Side-chain replacements in a minibinder for glutaredoxin

The target is a glutaredoxin from Actinomycetes: MHEVTVMTREGCHACADAISDVRRICAELGVSWSEQDVDADPELRAEYGDRIPVFLIDGVEHGYWKIEEDRFRRALAR

The starting design is an 82-residue minibinder: SELRRRLRRRARALRRLVGDPERYRRELEEYVREGAREGLEGLRLLSKVVIAEFREAGYGPESEAMREAMDAYVRAKNALAR

Modelled complex:
């Protein structure tokens, strides 16, 4: 039911760790997820570029920088 | 701009309160509410100003003060979207 988007940038090492967590948890829960390069869109760069990685659930910002696993799982269970 | 300078002054004042958690959180809430009165654009500018000011003072992503400020920004942003 939910859809997860991770706002990222090429060469972002912190993003790699966050994506690994998102991929694992979403696979366990059967939740769709995708990456969005913030540099592909000036609006995304303006909103998220200084704070990547950023995690959206159904288009709404859920969190940033690191996945807080219990919180993330609870949000996806709703 | 005038808004940017005002937000920067307040961000510096907020930073000086980091050692006083109750006052910091109370002032942070008022600061974010002020930015929200300027709409989404005001909140976005506020977030950029806070990040820059706190980073210059040595507060990074791991600091509790920075996380509290960004959480307050995100909550206010999501509230405006509803």
């Amino acid at each position: 039911m939910h859809e997860v988007t991770v706002m990222t940038r090429e060469g972002c090492h912190a993003c790699a760790d966050a994506i690994s967590d998102v991929r694992r948890i979403c696979a366990e829960l059967g939740v769709s997820w995708s990456e969005q390069d913030v540099d592909a869109d000036p609006e995304l760069r303006a909103e998220y570029g200084d704070r990547i990685p950023v995690f959206l659930i159904d288009g709404v910002e859920h969190g940033y920088w690191k996945i807080e696993e219990d919180r993330f799982r609870r949000a996806l269970a709703r | 701009s005038e808004l940017r300078r005002r937000l920067r002054r307040r961000a510096r004042a907020l930073r000086r309160l980091v050692g006083d958690p109750e006052r910091y959180r109370r002032e942070l809430e008022e600061y974010v509410r002020e930015g929200a009165r300027e709409g989404l654009e005001g909140l976005r500018l506020l977030s950029k100003v806070v990040i820059a000011e706190f980073r210059e003072a040595g507060y990074g992503p791991e600091s509790e003060a920075m996380r509290e400020a960004m959480d307050a920004y995100v909550r206010a942003k999501n509230a405006l979207a509803r």

The site on the target has an acidic stretch, where E43, A46 and E47 lie on a helix and D50 and R51 follow in a loop. It also takes in strand residues E61 and Y64 and a loop carrying W65, K66 and E68. The binder faces the acidic stretch mainly with helix 3, and the aromatic pair Y64 and W65 mainly with helix 4.

All structures and binding effects here come from computation, not measurement. Each design is made from the best one so far, the incumbent, and every replacement is in the binder.

Problem: Tell me whether P21R+K48R affects how the binder binds the target.

Solution: It doesn't appear to in the prediction, so the starting design remains the incumbent. Position 21, on helix 2, has no lasting target contact either way. On helix 3, K48 hydrogen-bonds to the backbone of target A46 and forms a salt bridge with target D50. Arginine keeps only the hydrogen bond. Binder R44 also loses its bridge to target E43, and binder Y73 its hydrogen bond to target E47, with no evident net cost.

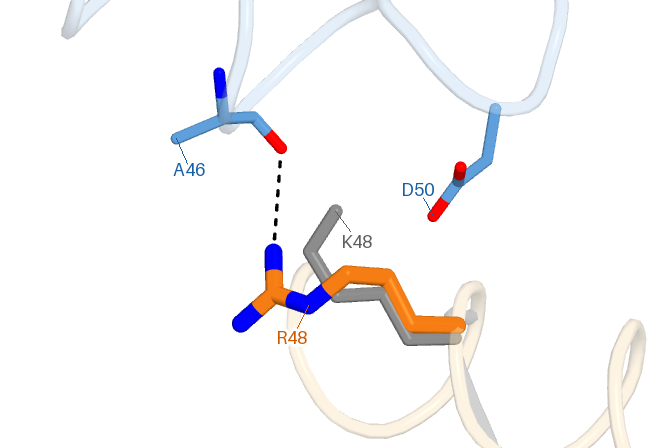
K48R beside target A46 and D50, with the old side chain gray, the new one orange and target residues blue. These views use one predicted model apiece and draw its polar contacts as dashes; a bond that most other predictions lack is treated as absent in the text.

Problem: I need a binder at least as good as the incumbent. Does Y24F clear that bar?

Solution: Yes, it is predicted to roughly match it, though a tie is not carried forward. The replacement removes a hydroxyl on helix 2, where neither ring steadily touches the target. The hydrogen bond from binder Y73 to target E47 drops out, apparently without consequence.

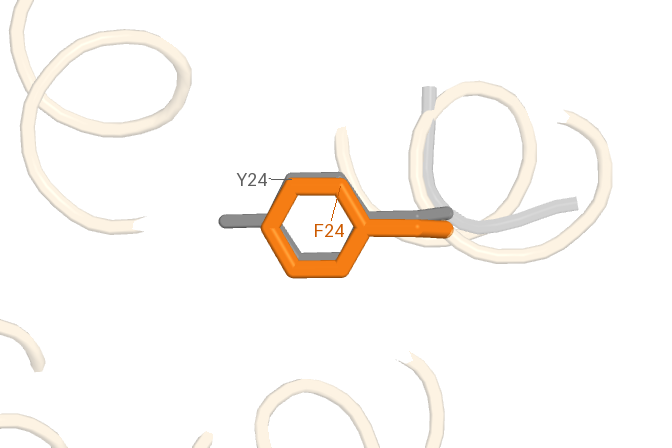
Y24F, with no target residue near enough to draw.

Problem: Say whether L40F hurts or helps binding.

Solution: It helps predicted binding, and this design becomes the incumbent. Neither leucine nor phenylalanine makes steady target contact from this spot on helix 3, so the contacts don't explain the gain. The larger ring might improve the binder's own packing.

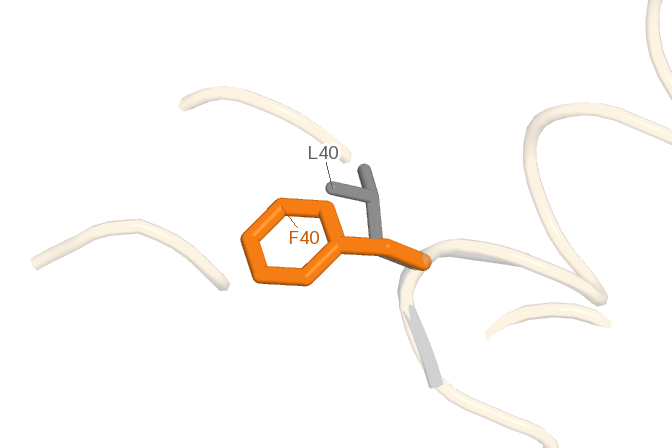
L40F, with no target residue within drawing range.

Problem: What would you expect Y31V+P61H to do to the strength of binding, if anything?

Solution: Probably strengthen it, and on that prediction both replacements join L40F. Position 31 on helix 2 makes no steady target contact, while histidine at loop position 61 rests against target W65 as proline does. Binder E62 regains a salt bridge to target K66 seen in the starting design, and binder M70 loses a contact with target R51. Because the replacements arrive together, neither can take the credit.

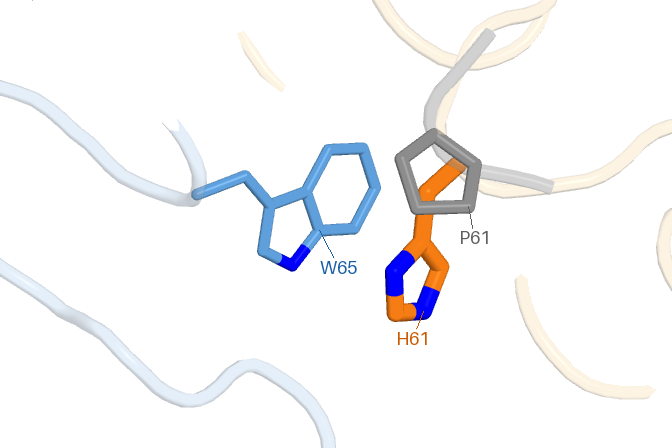
P61H beside target W65.

Problem: Quick sanity check on D71N: gain, loss, or wash?

Solution: A large predicted loss. On helix 4, D71 hydrogen-bonds to target Y64 through both backbone and side chain. With asparagine, the binder can't be placed reliably on the target. The shape is nearly the same, but the charge is gone and an acceptor oxygen becomes a donor group, which suggests that the carboxylate itself matters.

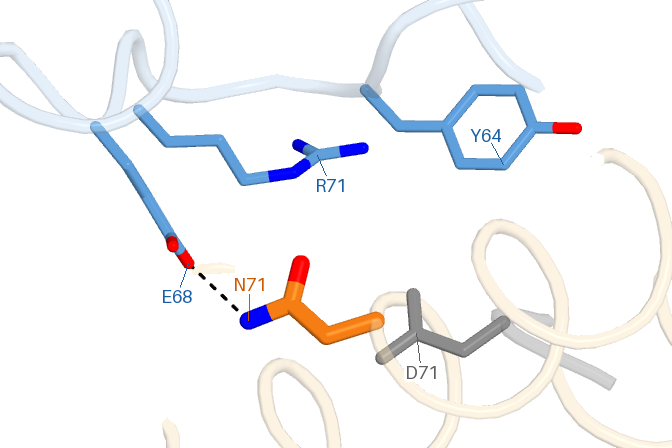
D71N with target Y64, E68 and R71.

Problem: Tell me whether M66I affects binding.

Solution: It seems to: modelled binding weakens, and methionine stays. Both side chains lie against target W65 from helix 4. Binder D71 gains packing against target Y64, but binder E62 loses its bridge to target K66, and binder R67 its hydrogen bond to the Y64 backbone. Isoleucine branches close to the main chain and may seat the helix less comfortably than flexible methionine.

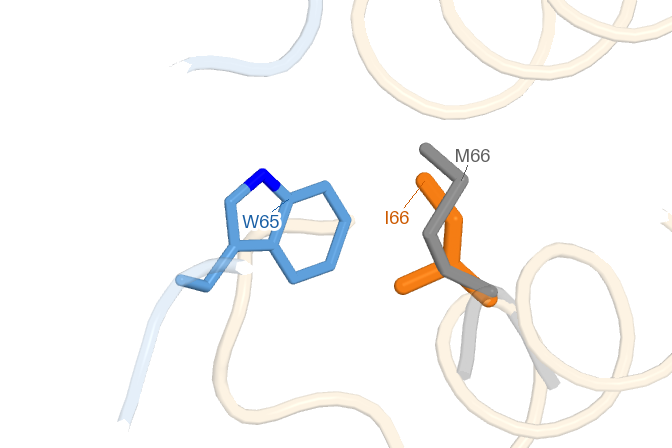
M66I beside target W65.

Problem: I need to at least match the incumbent. Does I51T+E62R manage that?

Solution: No, it is predicted to fall far short. In the incumbent, I51 on helix 3 leans against target R51, and loop residue E62 pairs with target K66. The variant has no trustworthy bound arrangement. Threonine offers less nonpolar surface, and arginine brings a positive charge toward a lysine. Either or both could be responsible.

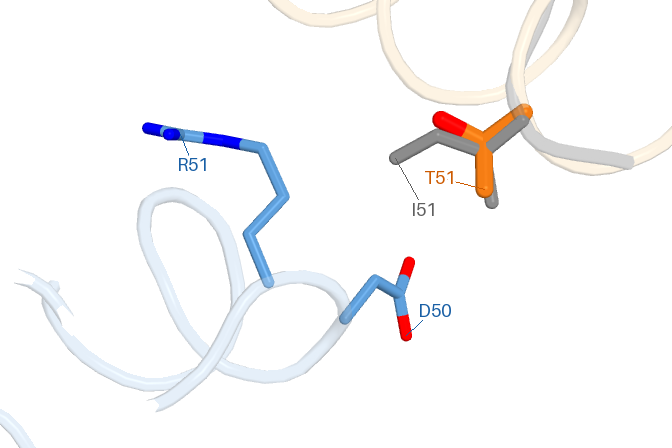
I51T laid onto the earlier design's pose, with target D50 and R51.

Problem: Does K48M hurt or help binding?

Solution: It hurts badly in the prediction. Lysine's charged tip engages the backbone of target A46 and the carboxylate of target D50, whereas methionine only grazes those residues. Its length is similar, so the missing charge and hydrogen-bond donor are the likely cause.

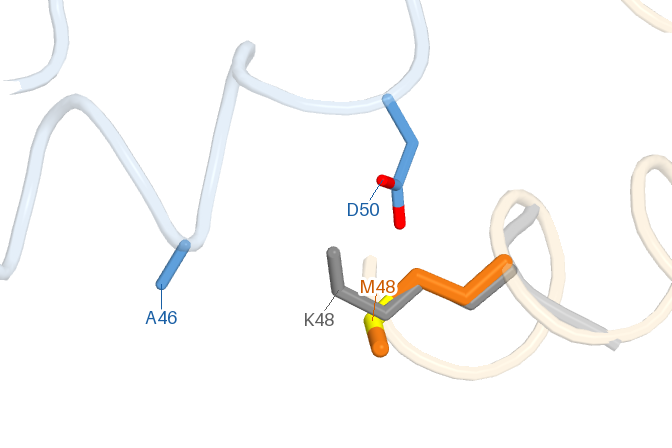
K48M with target A46 and D50.

Problem: Kindly let me know what you would expect R44S+M70F to do to binding.

Solution: The expectation is much weaker binding. R44 on helix 3 forms salt bridges with target E43 and E47 and lies along A46 and E47, while M70 on helix 4 sits against target Y64. The variant can't be positioned with confidence. Serine lacks arginine's reach and charge, and a rigid phenylalanine may crowd the tyrosine, but this design can't separate those effects.

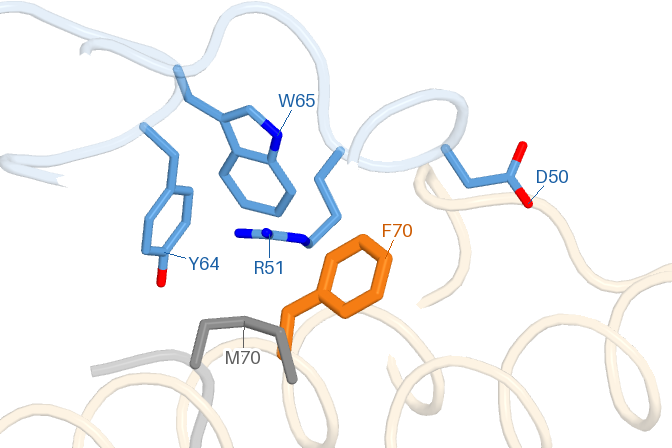
M70F with target D50, R51, Y64 and W65.

Problem: Quick check on R67M: gain, loss, or wash?

Solution: A heavy computed loss. From helix 4, the R67 side chain hydrogen-bonds to target Y64, lies across Y64 and W65, and forms a salt bridge with target E68. Methionine retains only the hydrogen bond from its own backbone to Y64, and binder R44 loses its bridge to target E47. A long nonpolar chain seems a poor substitute for one ending in a flat, charged group.

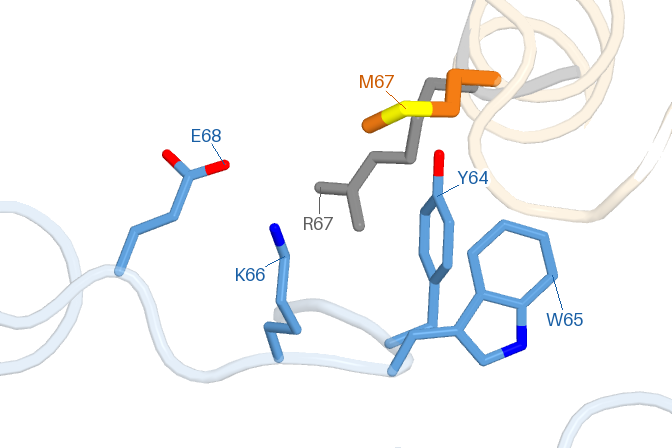
R67M with target Y64, W65, K66 and E68.

Problem: Tell me whether M66P changes how the binder binds.

Solution: It seems to: predicted binding weakens sharply. Methionine's contact with target W65 gives way to a complex too uncertain to interpret. Proline lacks a backbone NH and restricts the main chain, so it may distort helix 4 as well as removing methionine's reach.

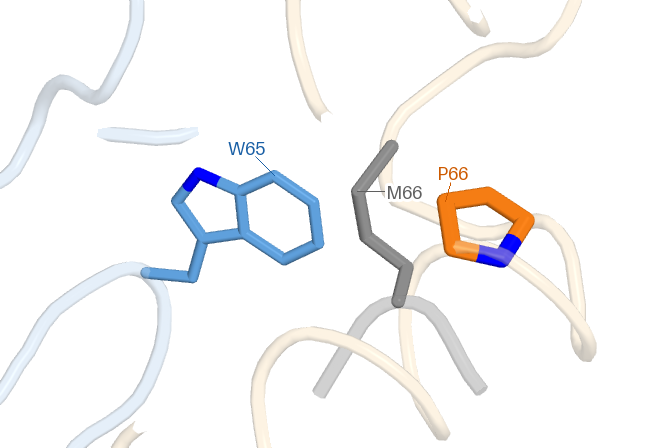
M66P beside target W65.

Problem: I need something no worse than the incumbent. Does R44E qualify?

Solution: No, the prediction puts it far below. Arginine pairs with target E43 and E47, but with glutamate no dependable binding mode emerges. An acid facing those acids would plausibly turn attraction into repulsion.

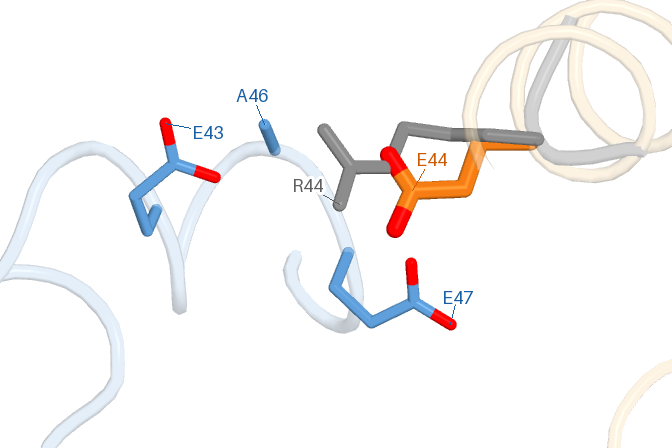
R44E laid onto the earlier design's pose, with target E43, A46 and E47.

Problem: Say whether R55K hurts or helps.

Solution: Neither, as computed, so arginine stays. R55 on helix 3 only brushes target D50, and lysine makes no persistent contact. The replacement keeps the positive charge at the rim of the interface, where there seems to be little to lose.

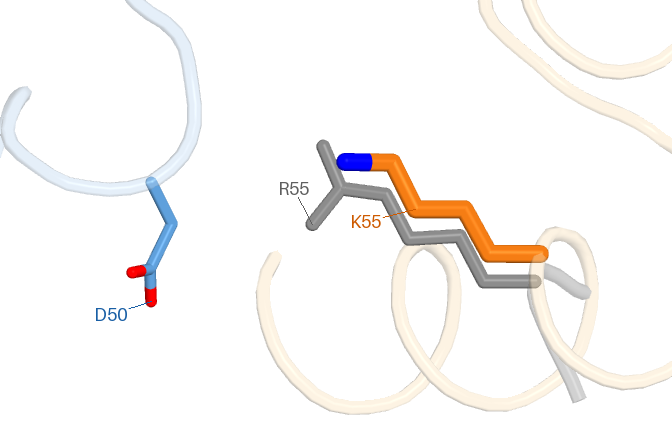
R55K beside target D50.

Problem: What would you expect R67E to do to binding strength?

Solution: Probably weaken it greatly, going by the prediction. Arginine's network with target Y64, W65 and E68 is replaced by an uncertain placement of the whole binder. Glutamate may be repelled by E68, but neutral methionine also fares badly here, so losing arginine's own interactions is the likelier common cause.

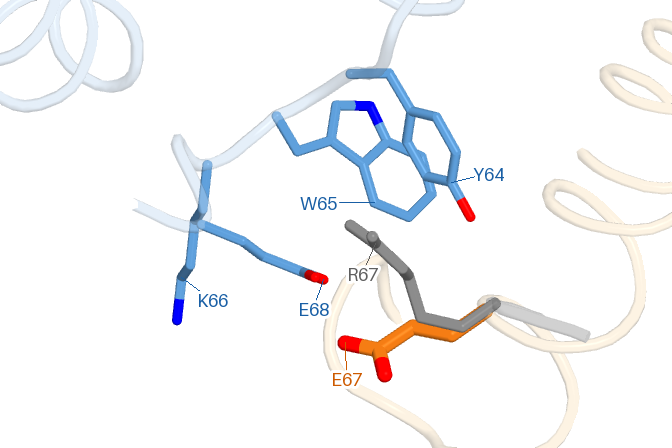
R67E with target Y64, W65, K66 and E68.

Problem: Quick sanity check on Y24F in the current incumbent: gain, loss, or wash?

Solution: A predicted gain, and it is carried forward. Position 24 still makes no steady target contact with either ring, so the interface offers no explanation. The same replacement is neutral in the starting design. Its effect may depend on the background, which now includes L40F, Y31V and P61H, perhaps through packing within the binder.

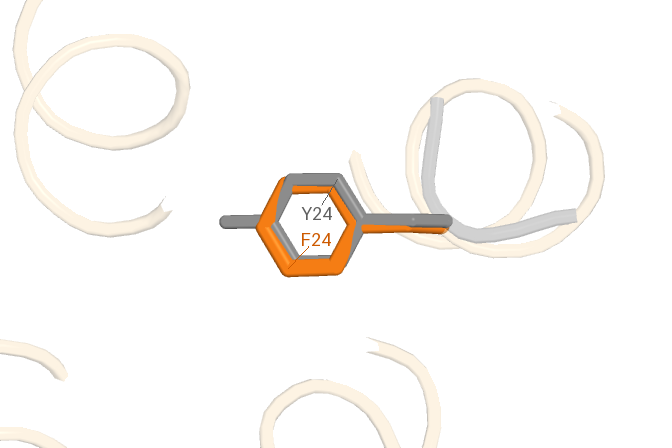
Y24F, with no target residue close enough to show.

Problem: Tell me whether R44Q affects binding.

Solution: It seems to: computed binding is far weaker. Glutamine still touches target A46, but the salt bridges to target E43 and E47 are gone. A polar, uncharged side chain appears insufficient for this acidic patch.

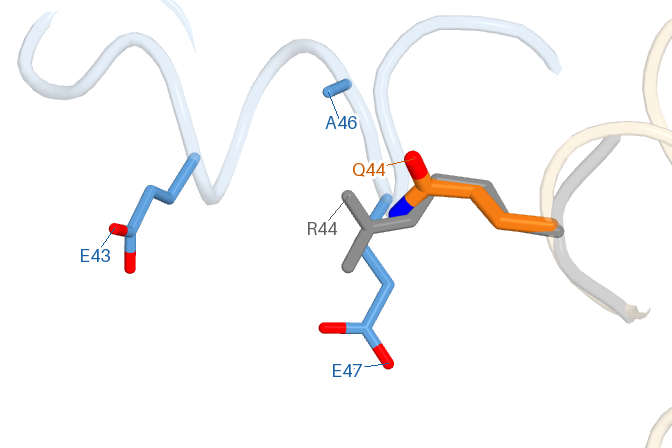
R44Q with target E43, A46 and E47.

Problem: I need a binder at least as good as the incumbent. Does R44K clear that bar?

Solution: No, it is predicted to miss by a wide margin. Lysine rests against target E47 without reproducing arginine's salt bridges to E43 and E47, and binder Y73 loses its hydrogen bond to E47. Positive charge alone therefore seems inadequate. Arginine's longer reach and broad, forked tip may be what lets it span the glutamates.

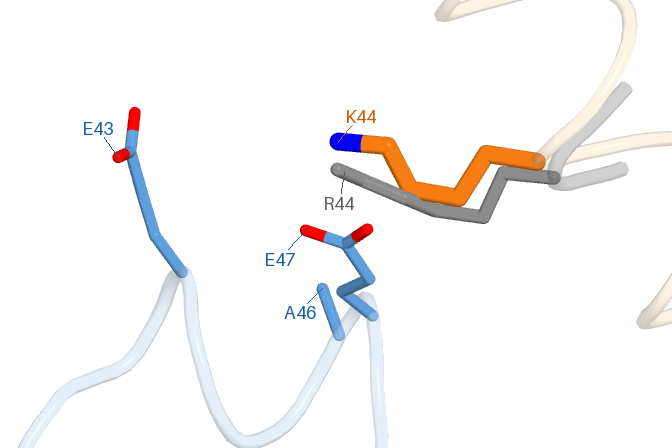
R44K with target E43, A46 and E47.

Problem: Say whether K48Y hurts or helps binding.

Solution: It hurts predicted binding severely. Tyrosine keeps a hydrogen bond to the backbone of target A46 and adds one to that of E47, but merely lies against target D50, where lysine forms a salt bridge. The earlier design containing K48R also loses that bridge yet holds level, so positive charge here may matter more than the specific pairing.

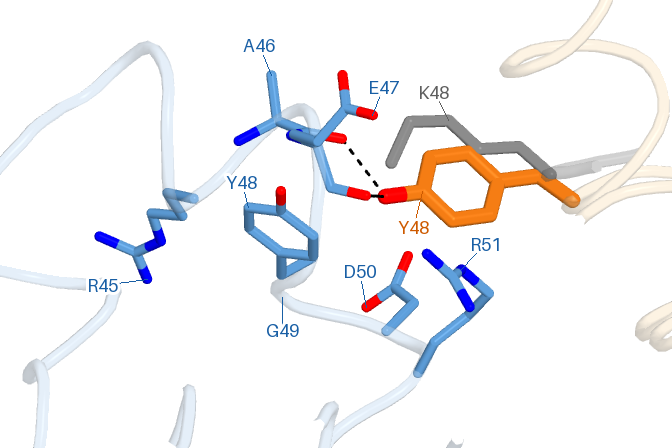
K48Y with target residues R45 through R51, including A46, E47 and D50.

The best design overall is Y24F+Y31V+L40F+P61H: SELRRRLRRRARALRRLVGDPERFRRELEEVVREGAREGFEGLRLLSKVVIAEFREAGYGHESEAMREAMDAYVRAKNALAR

It is predicted to bind far better than the starting design, and its interface is modelled with confidence. Of its new residues, only H61 steadily touches the target.

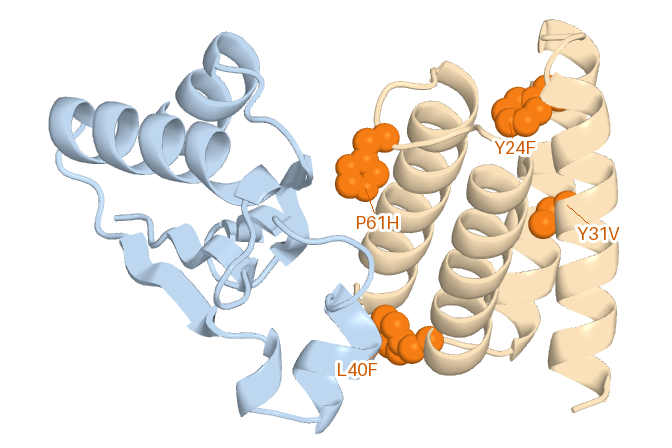
The whole final complex, with the target pale blue, the binder pale orange and side chains that differ from the start as orange spheres.

So what does this target want? The predictions favor positive side chains facing its acidic stretch: arginine at binder position 44 for target E43 and E47, and lysine at 48 for target A46 and D50, with arginine apparently tolerated there. Around target Y64 and W65, they favor a flexible methionine at binder position 66, an arginine at 67 that also reaches target E68, and an aspartate at 71 to hydrogen-bond with Y64.

Binder I51, H61, M70 and V74 supply further packing, while Y73, K77 and N78 make polar contacts around target E47 and E61, though none of these is tested alone. The computed gains come with hydrophobic replacements away from the interface, phenylalanine at 24 and 40, and with the Y31V+P61H pair.

The predictions disfavor neutral or acidic residues at binder positions 44 and 67, uncharged ones at 48, isoleucine or proline at 66, and the I51T+E62R combination. They also warn against trusting resemblance at the core of the interface, where even R44K and D71N carry large predicted costs.